# Minibinder swaps against a putative monothiol glutaredoxin

The binder covers a largely hydrophobic surface on a putative monothiol glutaredoxin from Metakinetoplastina. The site runs from the target's N-terminal helices and loops onto a neighbouring patch with charged edges.

Target sequence: MLRRIFASSPAFLRCTLPNRAPDQVKPELAAAIRRIIAEDRIVIFLTGTPQEPRCGFTVKMVDMMHQLGVKYSFYNILEDDEVCEGLKIYSDWPTYPQLYIDGDLVGGYDVCKGMLLSGQLTKLLKEKDLL

Starting binder, 94 residues: GPAAMRYAGLSAERLVEAFLQVFPSLRRAYERLREKYGERFDEMLALVVRHAEEMSPEPFRHVVYELFIELPEEELEFDYDEAREALVRELRRQ

Predicted starting complex, target first:
């Protein structure tokens, strides 16, 4: 899986490499982003899908959620260039995946891994009755 | 963006060599990947290098990790703040 991700993922570079981004997200896009974030208690913006991840960080995030037994909704940013660029500005977070719980950005894979290893992620999820 | 335009005239070979000067430990891996994927690998690496000045360190780390995904992650543990700045200095020297 991971080796095919490199060979077939110029889309990952497109979403990760900088573009000329506006200083702010247009109100219509911000509203759309807020709706996506609010569609579930746990929403993860992914490069690809859980069944067909398109970067190594998404593979690891999906594996983490599966091992925890966490149920979540996802949004594939490769299918929507406006969301891909706009969410980086909206969240002030320049990489994917991005995990949201109850509308709040928790972080990307590395932050979530650190929280898992310290027990903080499991504690947060249990406190919110999401485990 | 503006930095990517500044380096648009540099060949992929020069961009790749600038990268390998900053990341000398990745040269053997680069050679294997270049043999396996051909010019496509050079084009993708050069594209990353051409945009490096416009990237903050975390996105830059992500693309280096993905280009060298076949390596164990411990071989990719660099100071990406320092490495990115060194790469930009090398590009500006060109």
């Amino acid at each position: 899986m991971l080796r095919r991700i490199f060979a077939s993922s110029p889309a990952f570079l497109r979403c990760t490499l900088p573009n000329r981004a506006p200083d702010q997200v247009k109100p219509e896009l911000a509203a759309a982003i807020r709706r996506i974030i609010a569609e579930d208690r746990i929403v993860i913006f992914l490069t690809g899908t859980p069944q067909e991840p398109r970067c190594g960080f998404t593979v690891k995030m999906v594996d983490m959620m599966h091992q925890l037994g966490v149920k979540y909704s996802f949004y594939n940013i490769l299918e929507d260039d406006e969301v891909c660029e706009g969410l980086k500005i909206y969240s002030d977070w320049p990489t994917y995946p991005q995990l949201y719980i109850d509308g709040d950005l928790v972080g990307g894979y590395d932050v979530c891994k650190g929280m898992l290893l310290s027990g903080q992620l499991t504690k947060l999820l249990k406190e919110k009755d999401l485990l | 963006g503006p930095a990517a335009m500044r380096y648009a005239g540099l060949s992929a070979e020069r961009l790749v060599e600038a990268f390998l000067q900053v990341f000398p430990s990745l040269r053997r891996a680069y050679e294997r990947l270049r043999e396996k994927y051909g010019e496509r690998f050079d084009e993708m690496l050069a594209l990353v290098v051409r945009h490096a000045e416009e990237m903050s360190p975390e996105p830059f780390r992500h693309v280096v990790y993905e280009l060298f995904i076949e390596l164990p992650e411990e071989e990719l543990e660099f100071d990406y703040d320092e490495a990115r700045e060194a790469l930009v200095r090398e590009l500006r020297r060109q």

At the outset, binder helices 3 and 4 cover target F6, L13, L17 and P18, while helix 5 reaches target F12, T16, C55 to F57, P94 and T95. All structures and binding outcomes here come from computation, not experiment. Each mutant is made from, and compared with, the best design so far, called the working design.

## P59N+L67W

In the P59N+L67W mutant, the predicted interaction with the target is greatly weakened. Binder P59, in helix 5, rests on target P94 and T95, while binder L67 has no consistent contact. The mutant cannot be placed reliably on the target, and the two swaps cannot be judged separately.

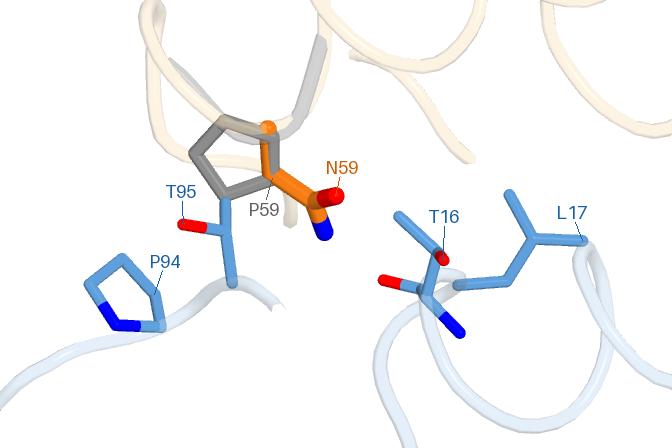
P59N laid onto the earlier pose near target T16, L17, P94 and T95, with the old side chain gray, the new one orange and target residues blue. The close-ups each come from a single predicted structure, whose polar contacts are dashed; the text follows the consensus of the predictions, so the two can differ.

## P59Q

Once P59Q is made, the binder is expected to grip far more loosely than the working design. No dependable pose emerges. Proline's compact ring may suit target P94 and T95 better than a flexible, polar amide, and may also steady the beginning of helix 5.

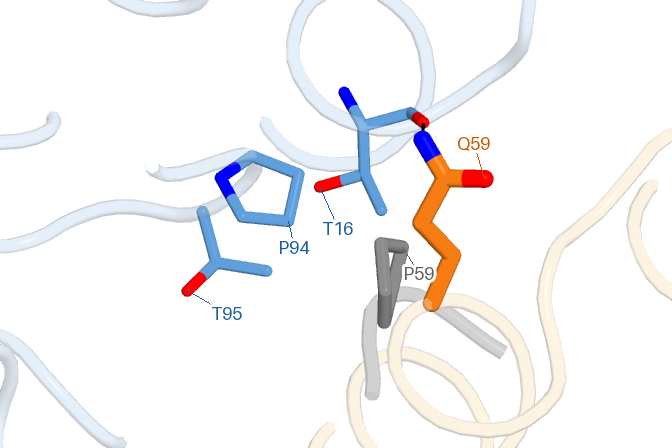
P59Q with target T16, P94 and T95.

## Y65I

Mutant Y65I is predicted to be affinity-lowering. Both side chains at this helix 5 position lie against target F57, but isoleucine probably offers that ring a poorer surface than tyrosine does. New contacts from binder E66 to target F57, and a salt bridge from binder E73 to target K113, do not compensate.

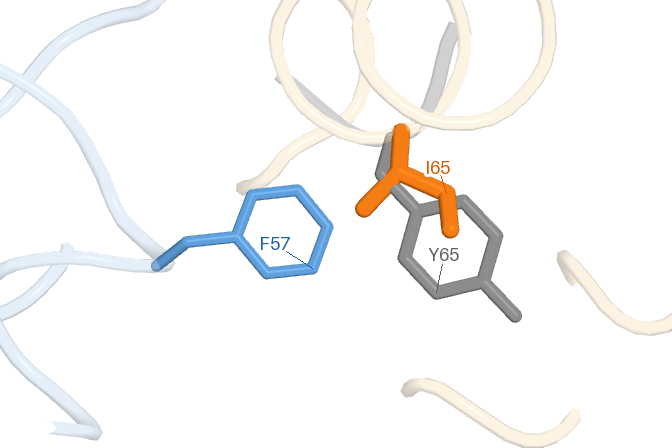
Y65I beside target F57.

## E66N

The E66N mutant is modelled to bind far less avidly. Binder E66, in helix 5, touches target F12 and C55 and hydrogen-bonds to the backbone of target G56. Asparagine keeps the bond and the F12 contact but loses C55. Despite gains elsewhere, binder P59 also leaves target T95. The missing negative charge may matter, since backbone NH groups favor carboxylate partners.

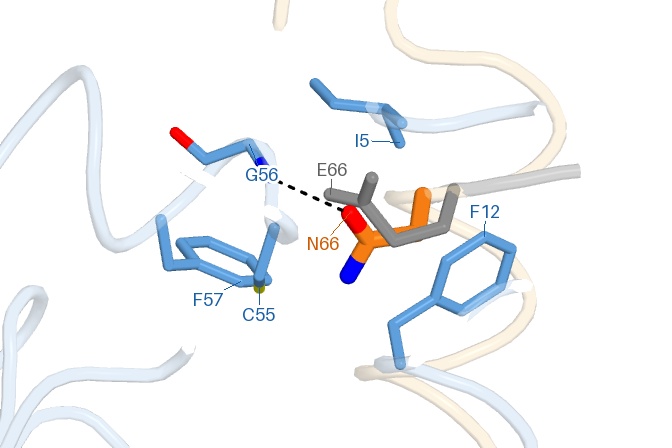
E66N among target F12, C55, G56 and F57.

## R40Q+E66M

With R40Q+E66M, the computed interaction is much weaker, and the binder finds no reliable placement. Binder R40, in helix 4, only grazes target A7, S8 and P10. Methionine cannot replace the hydrogen bond from binder E66 to target G56, a plausible cause, though R40Q may contribute.

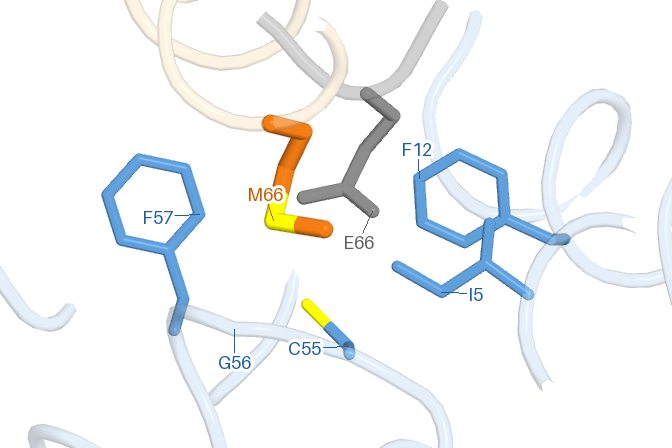
E66M with target F12, C55, G56 and F57.

## H51L

H51L is predicted to loosen the grip sharply. Binder H51, in helix 4, sits against target L17 and P18, whereas the leucine mutant yields no trustworthy complex. These partners are nonpolar, yet added hydrophobicity does not help, so histidine's flat shape or polar ring may be important.

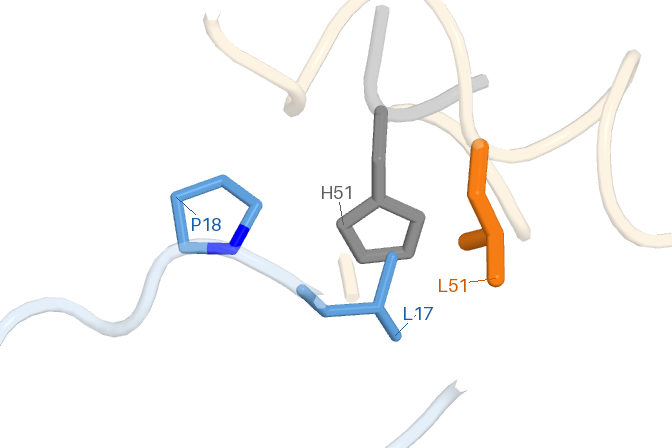
H51L near target L17 and P18.

## M44F+L47A

Mutant M44F+L47A is classed as affinity-lowering in the predictions. In binder helix 4, F44 keeps methionine's contacts with target F6 and L13, but A47 scarcely reaches target L17, which leucine covered. Binder V63 loses target L13, while binder E66 gains target F57. Thinner hydrophobic packing may explain the decline, though neither swap is isolated.

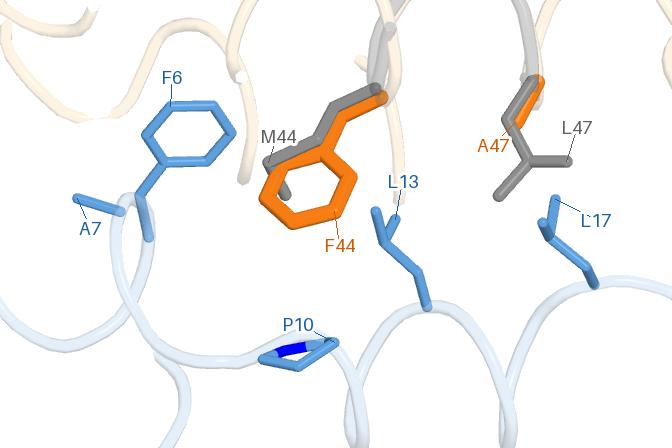
M44F+L47A with target F6, L13 and L17.

## E58Y

The E58Y mutant is expected to bind much less avidly. Binder E58, in helix 5, lies near the like-charged target D110. Tyrosine removes that repulsion, hydrogen-bonds to D110 and contacts target P94 and T95, with further gains in binder helices 3 and 4. Binder P59 loses target T95, perhaps through crowding, but the contacts do not explain so large a drop.

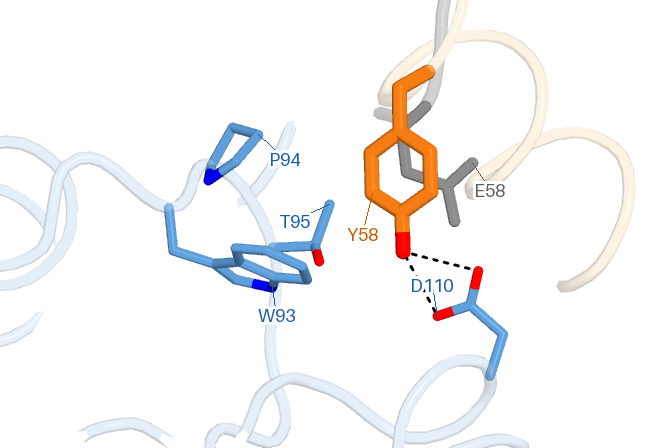
E58Y with target W93, P94, T95 and D110.

## Y37F+H51V

In the Y37F+H51V mutant, the modelled interaction is severely weakened. Binder F37, in helix 3, keeps tyrosine's contact with target F6 and adds target A7, and binder E73 pairs with target K113. Binder V51 retains target P18 but loses L17. Given H51L, losing histidine is the likelier cause, although Y37F is not tested alone.

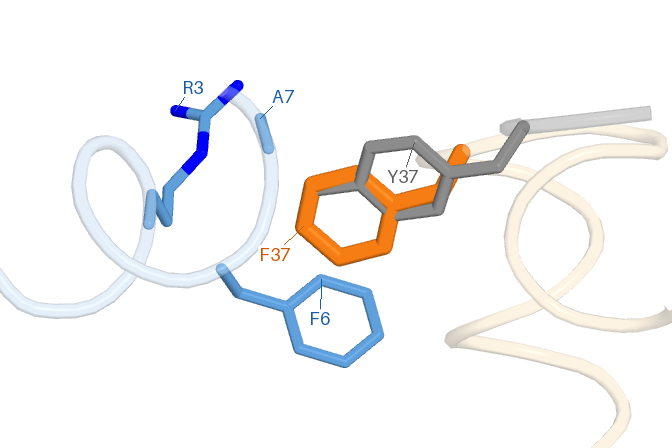
Y37F near target R3, F6 and A7.

## E54Y

Once E54Y is made, the predicted grip becomes far looser. Binder E54, in helix 4, leans on target P18. Aromatic rings often stack well on proline, but this mutant has no convincing pose. The site may be better served by an exposed, charged side chain.

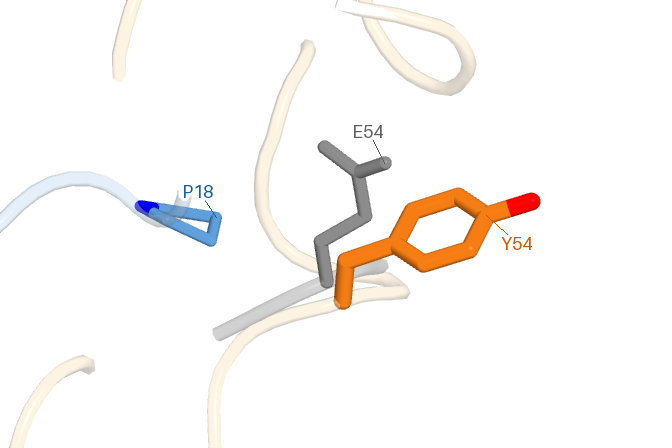
E54Y near target P18.

## M44W+V48F

Mutant M44W+V48F is predicted to be affinity-enhancing and becomes the working design. In helix 4, binder M44 contacted target F6 and L13, whereas W44 contacts target A7 and L13. Binder V48 brushed target L13 and L17, and F48 brushes only L17. Binder E66 also gains target F57. The larger rings may cover the hydrophobic surface better or support the binder's fold, but the credit belongs to the pair.

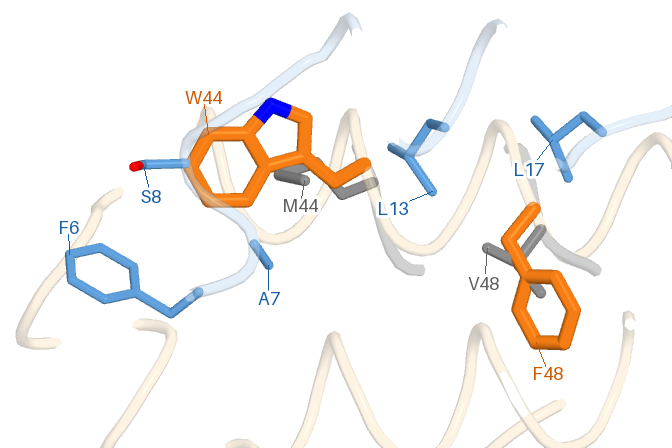
M44W+V48F with target F6, A7, L13 and L17.

## F48I

The F48I mutant is modelled to bind far less avidly than the new working design, and has no reliable pose. Binder F48 makes only glancing contact with target L17, so direct contacts explain little. Alongside W44, its ring may provide internal packing that branched isoleucine cannot.

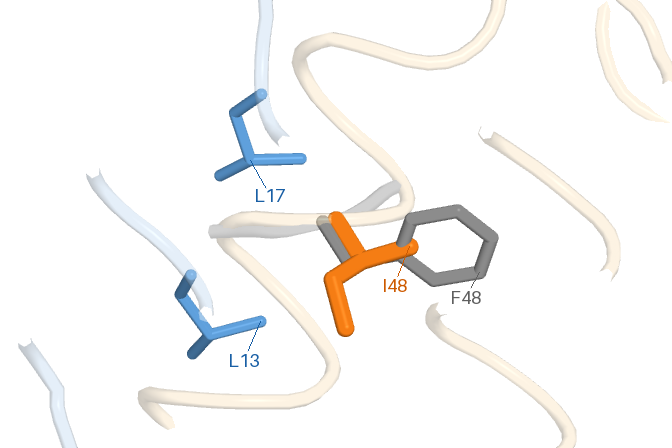
F48I laid onto the earlier pose near target L13 and L17.

## F48Y

With F48Y, the predicted interaction is greatly weakened. Tyrosine adds just a hydroxyl to the ring that skims target L17, yet the binder's placement becomes uncertain. Together with F48I, this suggests a snug, nonpolar space suited to phenylalanine.

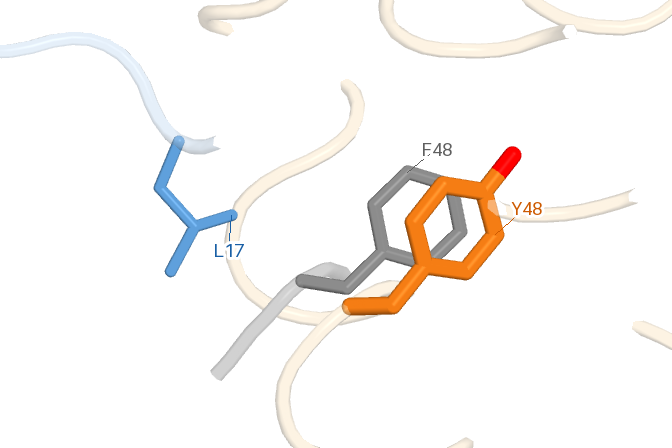
F48Y near target L17.

## E66D

Once E66D is made, the binder is expected to grip more tightly, and the swap joins M44W+V48F in the working design. Aspartate gives up target F57 but keeps target F12, C55 and the G56 backbone hydrogen bond. Binder W44 trades target A7 for F6 and P10, and binder L67 gains target F12. The shorter side chain may let the binder settle closer. Similarly sized asparagine fared badly on the starting design, suggesting that charge matters too.

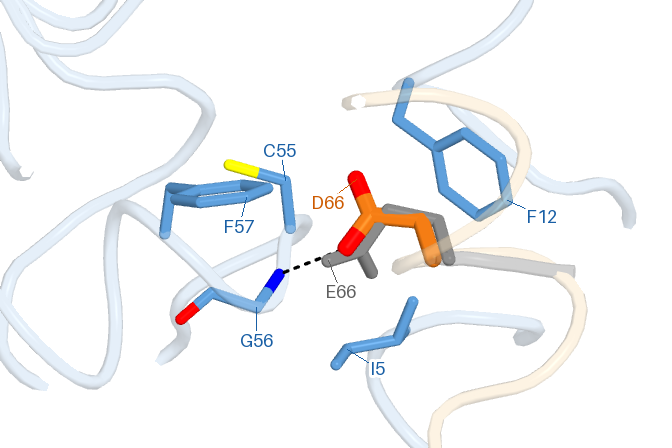
E66D among target F12, C55, G56 and F57.

## P59Q on M44W+V48F+E66D

On this background, P59Q is predicted to be affinity-lowering. This time a pose forms: glutamine keeps target P94, hydrogen-bonds to its backbone and reaches target T16, but loses target T95. The extra bond apparently cannot replace proline's fit or rigidity.

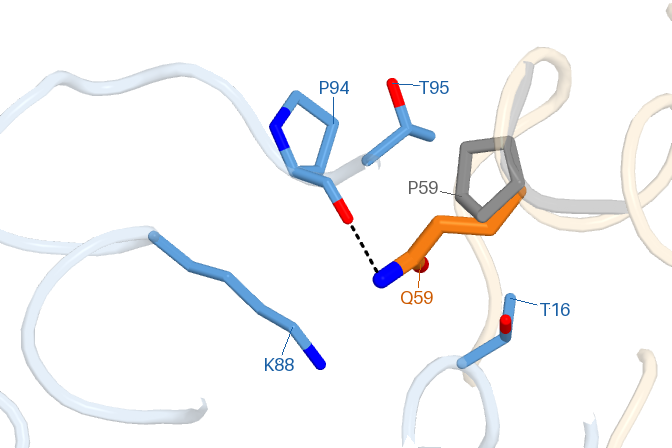
P59Q with target T16, K88, P94 and T95.

## D66R+E70F

The D66R+E70F mutant is expected to bind much less avidly, with no dependable pose. Binder E70, in a loop, only skims target L2. Arginine puts a long, positive side chain where binder D66 bonds to the target G56 backbone. That fits a preference for an acid here, though E70F could share the blame.

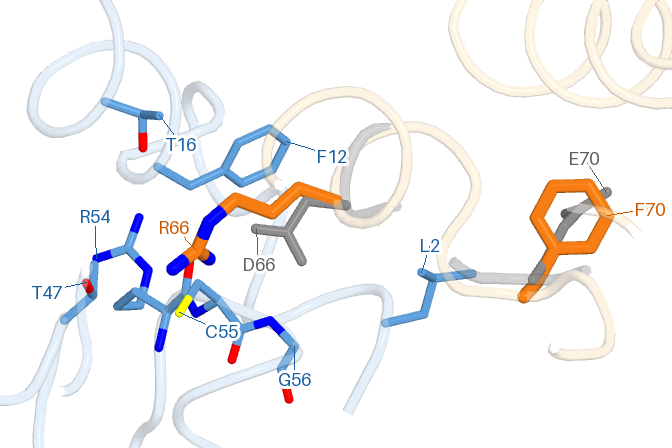
D66R+E70F laid onto the earlier pose near target L2, F12, R54, C55 and G56.

## K36V+L67E

In the K36V+L67E mutant, the computed interaction is far weaker and the docking is uncertain. Binder K36, in helix 3, has no persistent target contact, while binder L67 now lies against target F12. A charge beside that ring is probably costly, but valine's poor helix propensity could also matter.

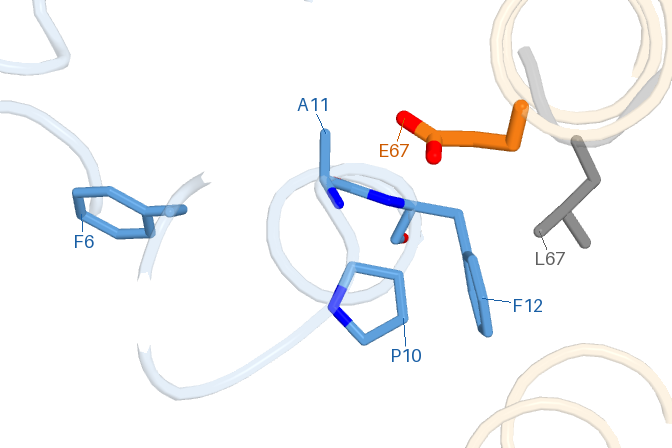
L67E with target F6, P10, A11 and F12.

## E54F

E54F is predicted to loosen the grip considerably. In the working design, binder E54 only grazes target P18, and phenylalanine does no more. The contacts do not explain the loss, but it echoes E54Y: an aromatic ring here seems to bring no useful packing.

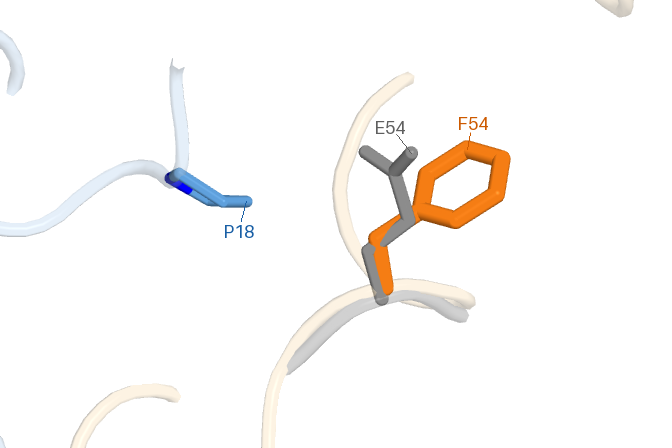
E54F near target P18.

## Y37V+S56Y

Mutant Y37V+S56Y is modelled as strongly affinity-lowering. Binder V37 loses tyrosine's contact with target F6, probably because it is too short. In the loop before helix 5, binder S56 brushed target P94, while Y56 finds no stable partner. Binder I69 also loses target L2. Either swap could be responsible.

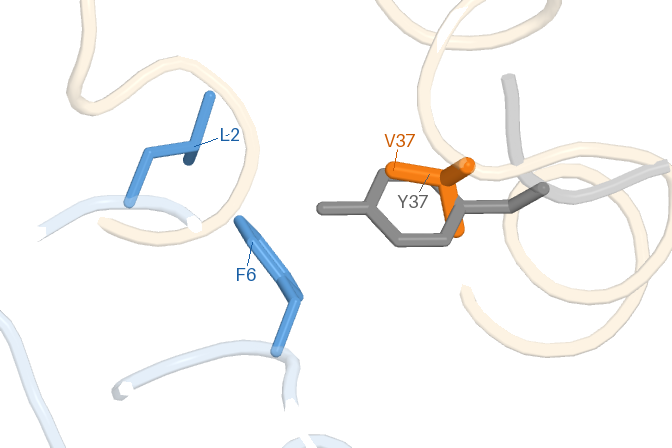
Y37V with target L2 and F6.

## M44W+V48F+E66D

The best design overall carries these three swaps. Its predicted binding is far better than the starting design's, and its interface is modelled with confidence.

Final binder: GPAAMRYAGLSAERLVEAFLQVFPSLRRAYERLREKYGERFDEWLALFVRHAEEMSPEPFRHVVYDLFIELPEEELEFDYDEAREALVRELRRQ

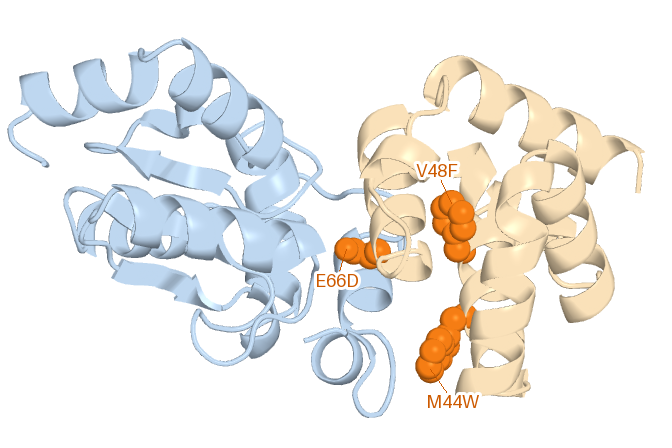
The whole final complex, with the target pale blue, the binder pale orange and the side chains that differ from the start as orange spheres.

## What this target wants from a binder

The predictions favor broad coverage of the target's hydrophobic N-terminal region. Binder Y37 and W44 cover target F6, with W44 extending to S9, P10 and L13. Binder L47 and M55 cover target L17, and binder V63, L67 and I69 meet target T16, F12 and L2, respectively. Phenylalanine is preferred at binder position 48 alongside W44, despite little direct contact. Histidine suits binder position 51, where it finally both touches target P18 and hydrogen-bonds to its backbone.

On helix 5, the predictions favor proline at binder position 59 against target P94 and T95, an aromatic ring at 65 against target F57, and a short acid at 66 bonding to the target G56 backbone. Binder H62 spans target F57 and T95. Salt bridges join binder R61 to target D110 and binder E73 to target K60, though these three binder positions are untested.

The models argue against aromatics at binder positions 54 and 58, aliphatic replacements for H51, amides at 59, and removing the negative charge at 66. Shrinking binder residue 37 or 47, or charging 67, also looks unfavorable, but only within double mutants. Extra contacts alone, as E58Y shows, do not guarantee better predicted binding.